# Mutating an antibody Fv against a bacterial SCP2 sterol-binding protein

The surface covered by this antibody Fv ran from one face of a helix, across an exposed strand and its neighbour, into an adjoining loop. It belonged to a bacterial SCP2 sterol-binding domain-containing protein, and it mixed small, nonpolar side chains with several acidic ones.

Target sequence: MTMEEIRADMAEKAAGIDPLGKTLAFYLDDEILLIDGTGDANVVSVATGQAIEPECSVTMSLDTFGQLGRKEIKPFMAVASGKIKVKGDLSIAAKLKKLT

Starting Fv: VH: QVQLVQSGAEVKKPGASVKVSCKASGYTFTKYGIHWVRQAPGQGLEWMGYIVPSRGTTKYNEKFKGKATMTSDTSASTAYMELSSLRSDDTAVYYCARATYRDNDLFDYWGQGTTVTVSS VL: DIVMTQSPSTLSASVGDRVTITCKASQSVYTYLAWYQQKPGKAPKLLISDASTLQSGVPSRFSGSGSGTEFTLTISSLQPDDFATYFCQQYYLKPLTFGQGTKLEIK

Computed backbone of the complex, before any changes:
């Protein structure tokens, strides 16, 4: 999947849940997928600028992100095996299942 | 302060080519996408595509594939767009624009525009 | 391609007026809608992103609303500096597409 396809798919999924109340960033290899849940809706973008200071960040490869979206691996197993690293506000991390 | 300075106006004959430059300053050039947008006389804005300088990756509006070629020179902090096989309906102002740091599909800084006139 | 249609094409108004410009998308773009202002001979300036988020330095008399297929830009009390052409842009899907523009003229 391209980052453009990932953003559009995530935008659809994020529209189906309540605003996060906070900012979540996915660092997917050298790409940044940003979810800004601080307003009335969850806004998904591909960020290309300097680092954002999100309340929660999730780091993984694009391949791992694709496997999660296709349900080829479970989030728990990906975290346990070190394929996913989560930093910051862990209360947002519980919503990862709904977004992947 | 972020600035994009484009090359000067060009007058060309049909069949020629032109290469427009867009020199960036005031930020880390390789970290942001550079988009190209055209505006024909008295018309609206039309997105042509972008380049990400750090990887050299491009995305073109299908309408301009084969017409436009987008490149960059990271050592000169400069993006380029070459238009080939010019026709009279390629007459327009061509803008470069920098993507915002939070969204690659929004444009917060624009060049001053380069007028390309194609006439017999 | 997602077609963006603005109305009206031209709008005449006086200083102090409240004006509203509309933008319609041929399919849902959710809230991925931006507004730009362009003065003659100048590059566009980003005013609003995410349908309603005002950009830094943009006067609070500008506001945006809408989602899905219908969006509005409102100027609550028109100032002399606001006479320009306004474009909406969808950024949900590539190709990025703009409305045809609305020229706001002094009455």

Numbering is sequential along each chain and follows no antibody scheme. All structures and binding effects here, however plausible, were computed rather than measured. Each candidate was made from, and compared with, the best design so far, called the reference.

## Heavy-chain L106->A

The first candidate shortened heavy-chain L106, a CDR-H3 residue with no lasting contact to the target. With L106->A, predicted binding held steady.

The alanine also stayed clear of the target, but the Fv shifted. Heavy-chain K31, V52 and R55 reached target A51, T48 and D30, respectively, while heavy-chain Y101 stopped packing against target G49. These changes may have cancelled out, and the leucine stayed.

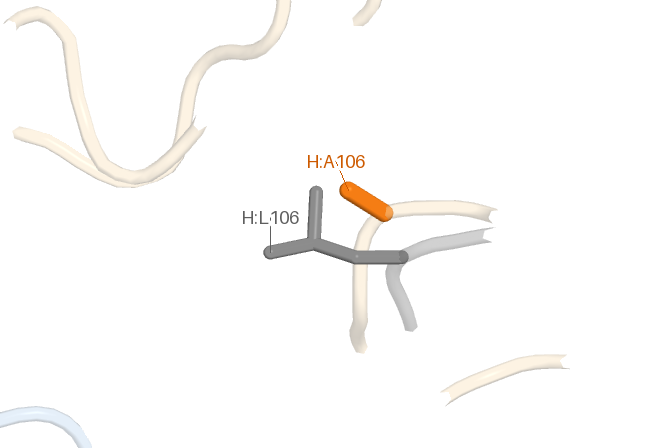
Heavy-chain L106->A with the old binder laid onto the new pose, the old side chain gray and the new orange; target residues, blue in close-ups, are too distant to appear. In every panel, a dashed line is a polar contact in that particular model; the text follows the consensus of the predictions, so the two can differ.

## Heavy-chain Y50->E and Y101->K

Heavy-chain Y50, in CDR-H2, hydrogen-bonded to target E4. Heavy-chain Y101, in CDR-H3, paired backbones with target T48 and G49 and lay against G49 and I52. In silico, the affinity of the Y50->E, Y101->K variant fell far below that of the reference.

No reliable complex emerged. Placing an acid beside E4 and taking a ring off I52 could each have hurt, but their effects were not separated.

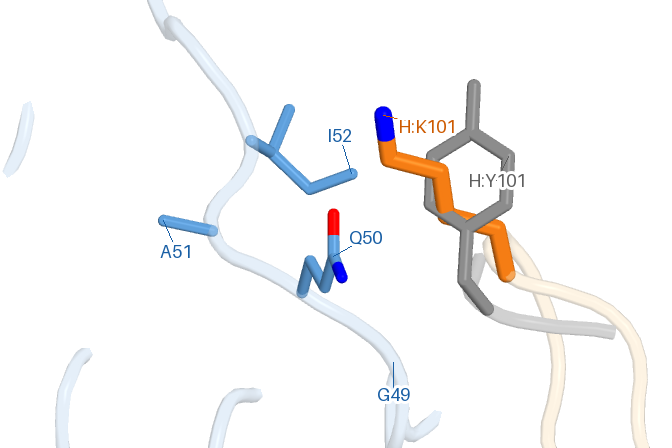
Heavy-chain Y101->K, laid onto the earlier pose, with target G49, Q50, A51 and I52.

## Heavy-chain R102->L

In CDR-H3, heavy-chain R102 rested on target L34, formed a salt bridge with D36 and bonded through its backbone to S45. The computed verdict on R102->L was greatly reduced binding.

The Fv could not be placed with confidence. Leucine offered a nonpolar surface, but presumably lacked the reach and charge that suited arginine here.

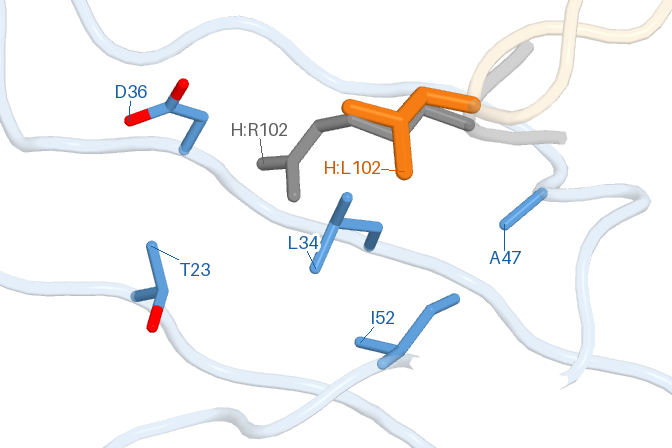
Heavy-chain R102->L with target T23, L34, D36, A47 and I52.

## Light-chain D50->Y

Light-chain D50, in CDR-L2, sat against target V43. Relative to the reference, D50->Y was predicted to favor complex formation strongly.

The tyrosine covered target A41 as well as V43 and hydrogen-bonded to the N42 backbone. Light-chain Y91 and Y92 also gained hydrogen bonds, to target R7 and A8. A ring probably suited this nonpolar patch better than a carboxylate, which is costly to strip of water. This candidate became the reference.

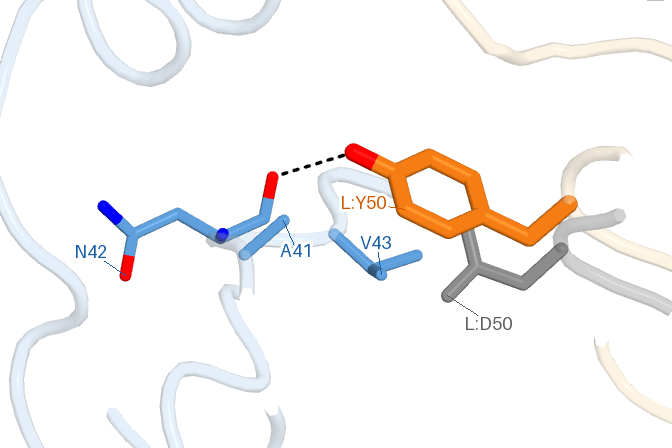
Light-chain D50->Y with target A41, N42 and V43.

## Light-chain T53->K

Next came T53->K, at a light-chain CDR-L2 position that made no consistent target contact. The resulting Fv was modelled as about as tight a binder as the reference.

The lysine found no partner either, which likely explained the indifference, although heavy-chain R55 settled against target D30. The threonine was kept.

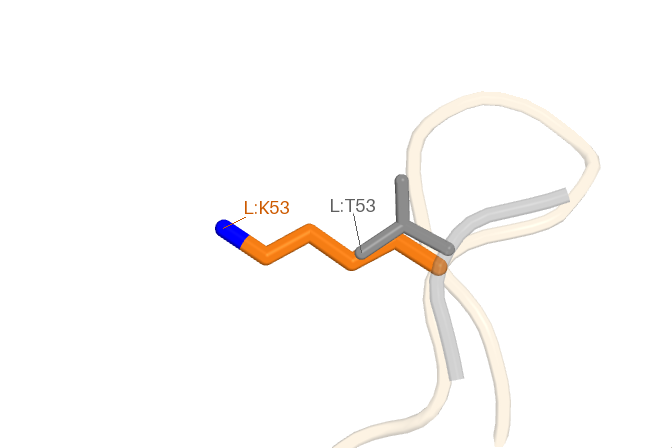
Light-chain T53->K, with no target residue near enough to draw.

## Light-chain L93->F

Light-chain L93, in CDR-L3, only grazed target A8. With L93->F, predicted binding weakened sharply.

The variant had no dependable pose, and so faint an original contact did not explain the loss. The larger ring may have disturbed the loop, whose neighbouring residues held the target helix.

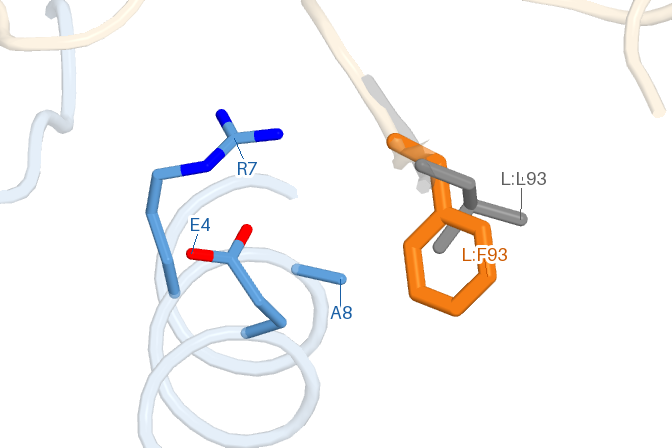
Light-chain L93->F with target E4, R7 and A8.

## Heavy-chain D103->S and N104->Q

In CDR-H3, heavy-chain D103 leaned on target S45, while heavy-chain N104 paired backbones with V46 and touched T48. In silico, the affinity of the D103->S, N104->Q variant declined relative to the reference.

The serine merely brushed target V43 and S45. The glutamine spread along S45 to A47 and hydrogen-bonded to T48, but the V46 pairing was gone. The Fv shifted, and heavy-chain Y50, R55 and R102 lost contacts with target E4, E31 and L34. The new interactions apparently did not make up for this, though neither mutation could be singled out.

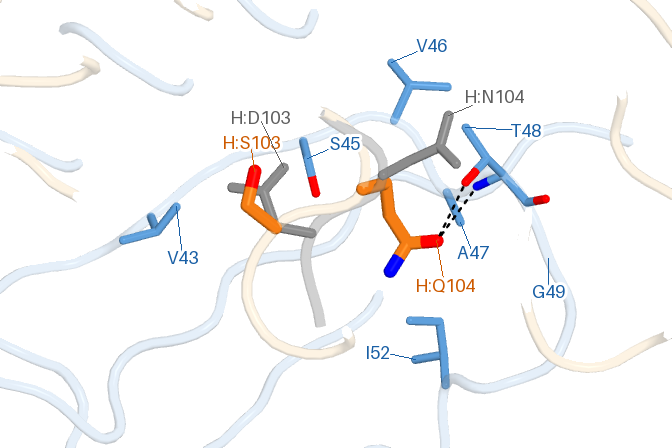
Heavy-chain D103->S and N104->Q, the old binder laid onto the new pose, with target V43, S45 to G49, and I52.

## Light-chain Y92->D

Light-chain Y92, in CDR-L3, lay over target A8 and A11, hydrogen-bonding to the A8 backbone and, through its own backbone, to R7. The verdict on Y92->D was a large drop in predicted binding.

No convincing pose remained. Alanines leave a shallow surface on a helix that a ring can cover, and aspartate was probably too short and polar to do so.

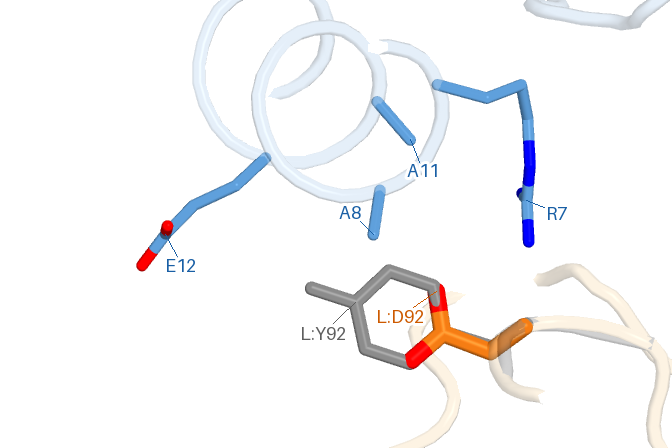
Light-chain Y92->D, laid onto the earlier pose, with target R7, A8, A11 and E12.

## Heavy-chain D105->A

Heavy-chain D105, in CDR-H3, made only glancing contact with target R7. Relative to the reference, D105->A seemed to disfavor the modelled complex.

The alanine held no contact. Heavy-chain Y101 gained packing against target A51, but heavy-chain Y50 lost its bond to E4 and light-chain Y92 came off A11. The aspartate's attraction to R7 may have helped position the helix.

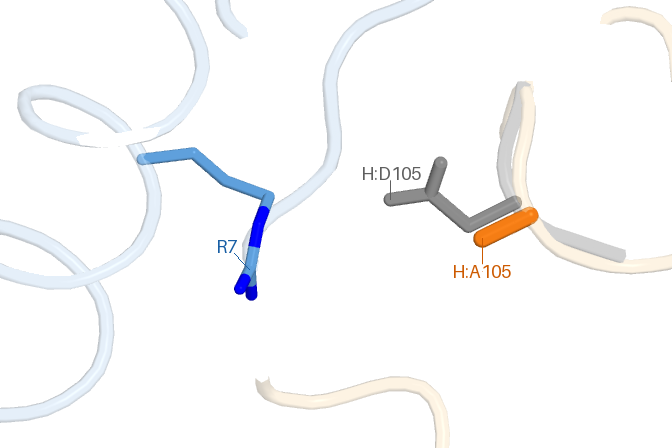
Heavy-chain D105->A with target R7.

## Light-chain Y91->D

This candidate carried Y91->D in light-chain CDR-L3, where the tyrosine bonded to target R7 through its backbone. The result was a looser predicted binder than the reference.

That bond survived, but light-chain Y50 lost its hold on target A41 and N42. The cost was probably indirect, perhaps arising from a new negative charge among the binding loops.

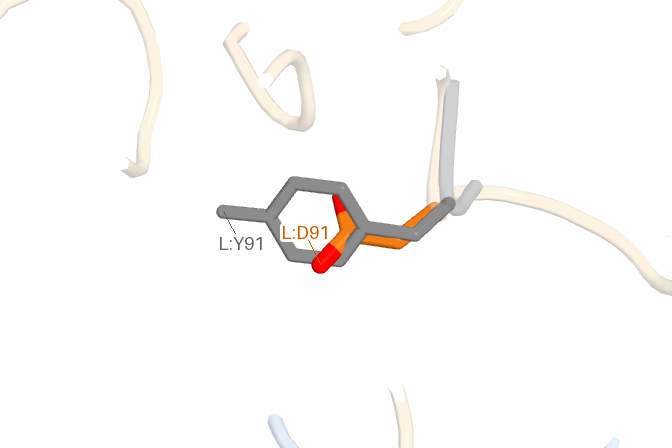
Light-chain Y91->D, with no target residue close enough to show.

## Light-chain Y92->N

Light-chain Y92, in contact with target R7, A8 and A11, was now exchanged for a neutral amide. With Y92->N, computed binding weakened drastically.

Again the complex was poorly defined. Since asparagine fared like aspartate, loss of the tyrosine was a likelier explanation for both than charge.

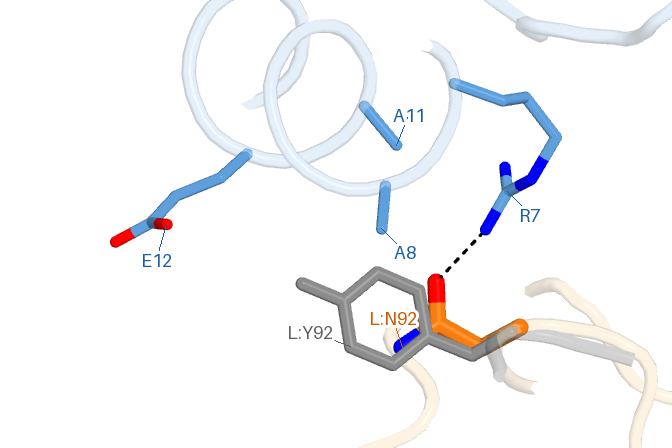
Light-chain Y92->N with target R7, A8, A11 and E12.

## Heavy-chain V52->Q and light-chain Y91->W

Heavy-chain V52, in CDR-H2, just reached target T48, and light-chain Y91 had its backbone bond to R7. In silico, combining V52->Q with Y91->W lowered affinity steeply from that of the reference.

There was no trustworthy pose to inspect. Either larger side chain might have crowded its surroundings, and neither was tested alone.

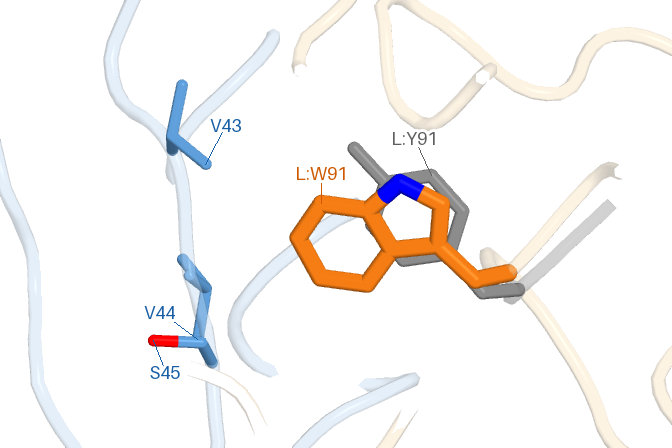
Light-chain Y91->W with target V43, V44 and S45.

## Heavy-chain K31->Y

Heavy-chain K31, in CDR-H1, shared a backbone hydrogen bond with target G49. The predicted verdict on K31->Y was improved binding.

The tyrosine lay against target Q50, and its backbone now bonded to T48. Added packing on this loop plausibly outweighed the loss of the salt bridge between heavy-chain R55 and target E31. The mutation joined light-chain D50->Y in the reference.

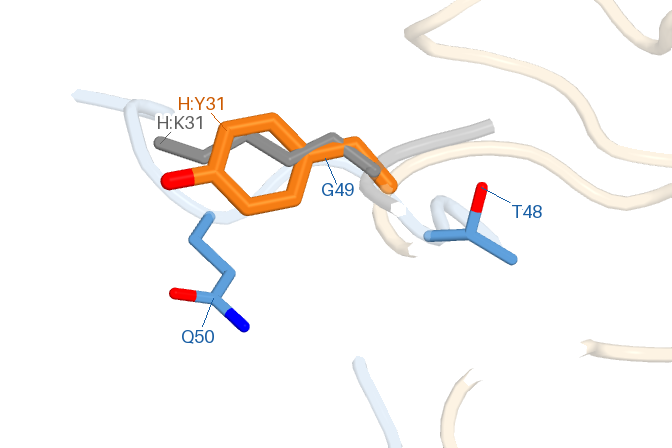
Heavy-chain K31->Y with target T48, G49 and Q50.

## Light-chain Y50->D

Light-chain Y50 still covered target A41 and V43 and bonded to the N42 backbone. Relative to the reference, the reversion Y50->D was predicted to disfavor complex formation.

The aspartate retained only V43. Heavy-chain R55 regained target E31, but apparently this did not compensate, supporting the preference for tyrosine in a second background.

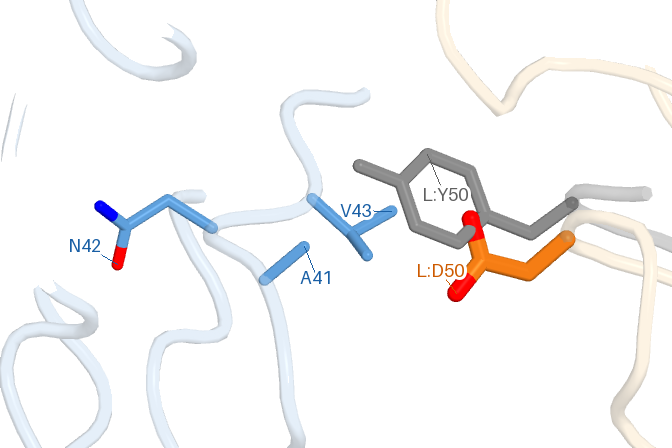
Light-chain Y50->D with target A41, N42 and V43.

## Heavy-chain D103->N and light-chain Y91->N

Under evaluation here were heavy-chain D103->N, at the contact with target S45, and light-chain Y91->N, at the backbone bond to R7. The resulting Fv was a tighter predicted binder than the reference.

Heavy-chain N103 stayed on S45, whereas light-chain N91 scarcely reached R7. Heavy-chain R55 recovered target E31, Y101 paired backbones with target T48, and R102 met target I52. Light-chain Y32 came off R7, and light-chain Y50 lost A41 and N42.

Removing a negative charge near an acidic target may have helped CDR-H3 settle, but the credit could not be divided. Both mutations were carried forward.

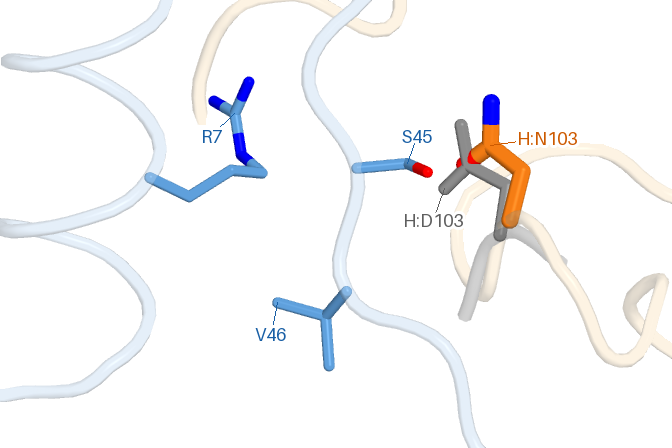
Heavy-chain D103->N with target R7, S45 and V46.

## Light-chain Y30->M

Light-chain Y30, in CDR-L1, rested on E12 and A15 of the target helix. With Y30->M, modelled binding weakened.

The methionine touched target A11 and E12, leaving A15. Across the interface, heavy-chain Y101 traded its backbone pairing with target T48 and G49 for bonds to A51 and I52, and heavy-chain R102 lost I52. A flexible side chain may have braced the helix less well than a ring.

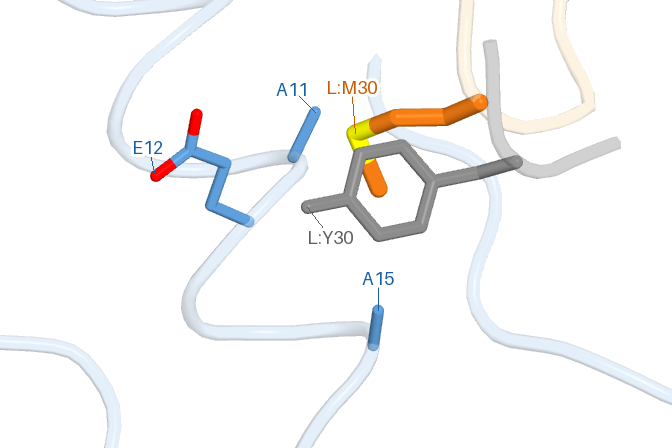
Light-chain Y30->M with target A11, E12 and A15.

## Light-chain T53->K in the later background

Light-chain T53 still had no stable target contact when T53->K was tried again. In silico, the variant's affinity was on par with the reference.

Heavy-chain Y101 gained a bond to the backbone of target A51, but the lysine remained unengaged, presumably too far from the target to matter. It was not retained.

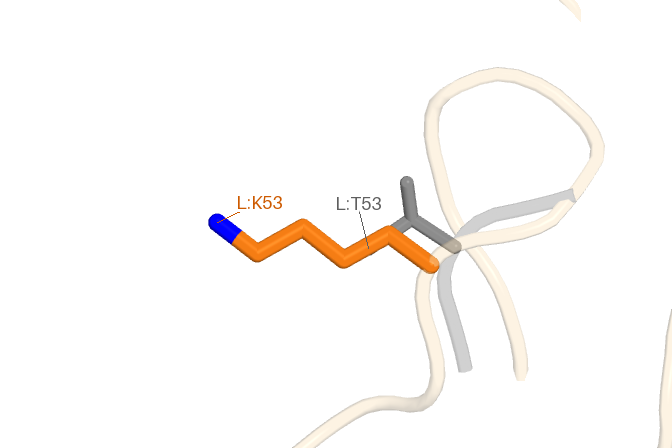
Light-chain T53->K, with no target residue within drawing range.

## Light-chain Y50->W and K94->Y

Light-chain Y50 now lay against target V43 alone. Light-chain K94, in CDR-L3, packed and formed a salt bridge with target E4, close to the like charge of R7. The computed verdict on Y50->W with K94->Y was severely reduced binding.

The binding mode was left uncertain. Losing the salt bridge or forcing an indole against V43 could have been responsible, separately or together.

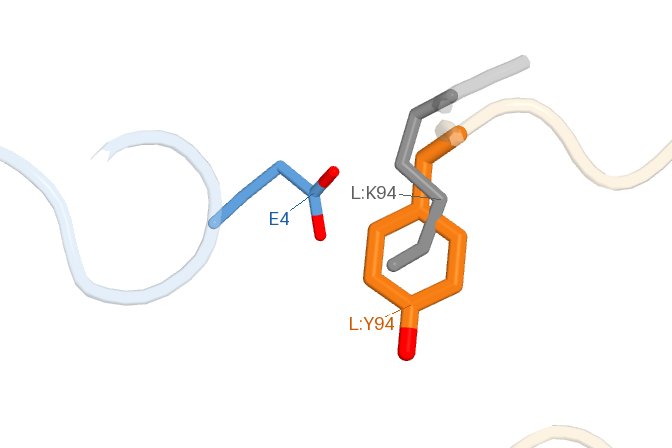
Light-chain K94->Y with target E4.

## The resulting design and the target's preferences

The best design combined heavy-chain K31->Y and D103->N with light-chain D50->Y and Y91->N. It was predicted to bind far better than the starting Fv, and its interface was modelled with confidence.

Final Fv: VH: QVQLVQSGAEVKKPGASVKVSCKASGYTFTYYGIHWVRQAPGQGLEWMGYIVPSRGTTKYNEKFKGKATMTSDTSASTAYMELSSLRSDDTAVYYCARATYRNNDLFDYWGQGTTVTVSS VL: DIVMTQSPSTLSASVGDRVTITCKASQSVYTYLAWYQQKPGKAPKLLISYASTLQSGVPSRFSGSGSGTEFTLTISSLQPDDFATYFCQQNYLKPLTFGQGTKLEIK

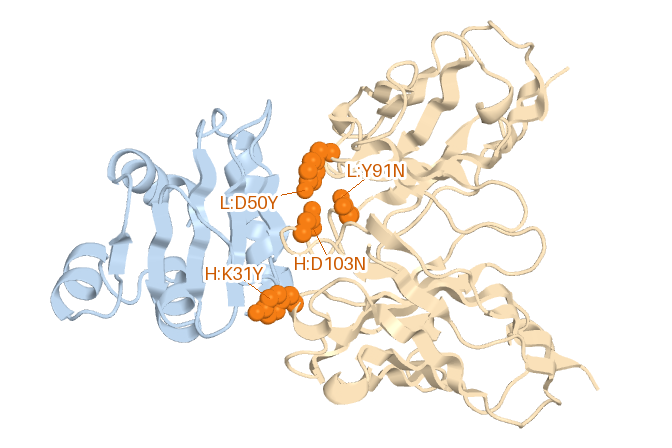
The whole final complex, with the target pale blue, the binder pale orange and side chains that differ from the start as orange spheres.

The predictions favored tyrosines on the target's shallow surfaces: light-chain Y30 and Y92 along the helix, light-chain Y50 on V43, and heavy-chain Y31 on Q50. Light-chain Y32 bridged helix and strand but was never varied. They also favored a CDR-H3 whose backbone bonded along target S45 to G49, through heavy-chain Y101, R102 and N104, with the long arginine lying across target L34 and I52.

Charges appeared most useful where they had partners, as with heavy-chain D105 at target R7 and light-chain K94 at E4, although the lysine was never changed alone. Neutral asparagines at heavy-chain 103 and light-chain 91 were favored as a pair.

The predictions argued against aspartate at light-chain 50 or 91, small polar residues at light-chain 92, methionine at light-chain 30, phenylalanine at light-chain 93 and leucine at heavy-chain 102. The mutations at heavy-chain 106 and light-chain 53, away from the contact surface, offered no expected gain.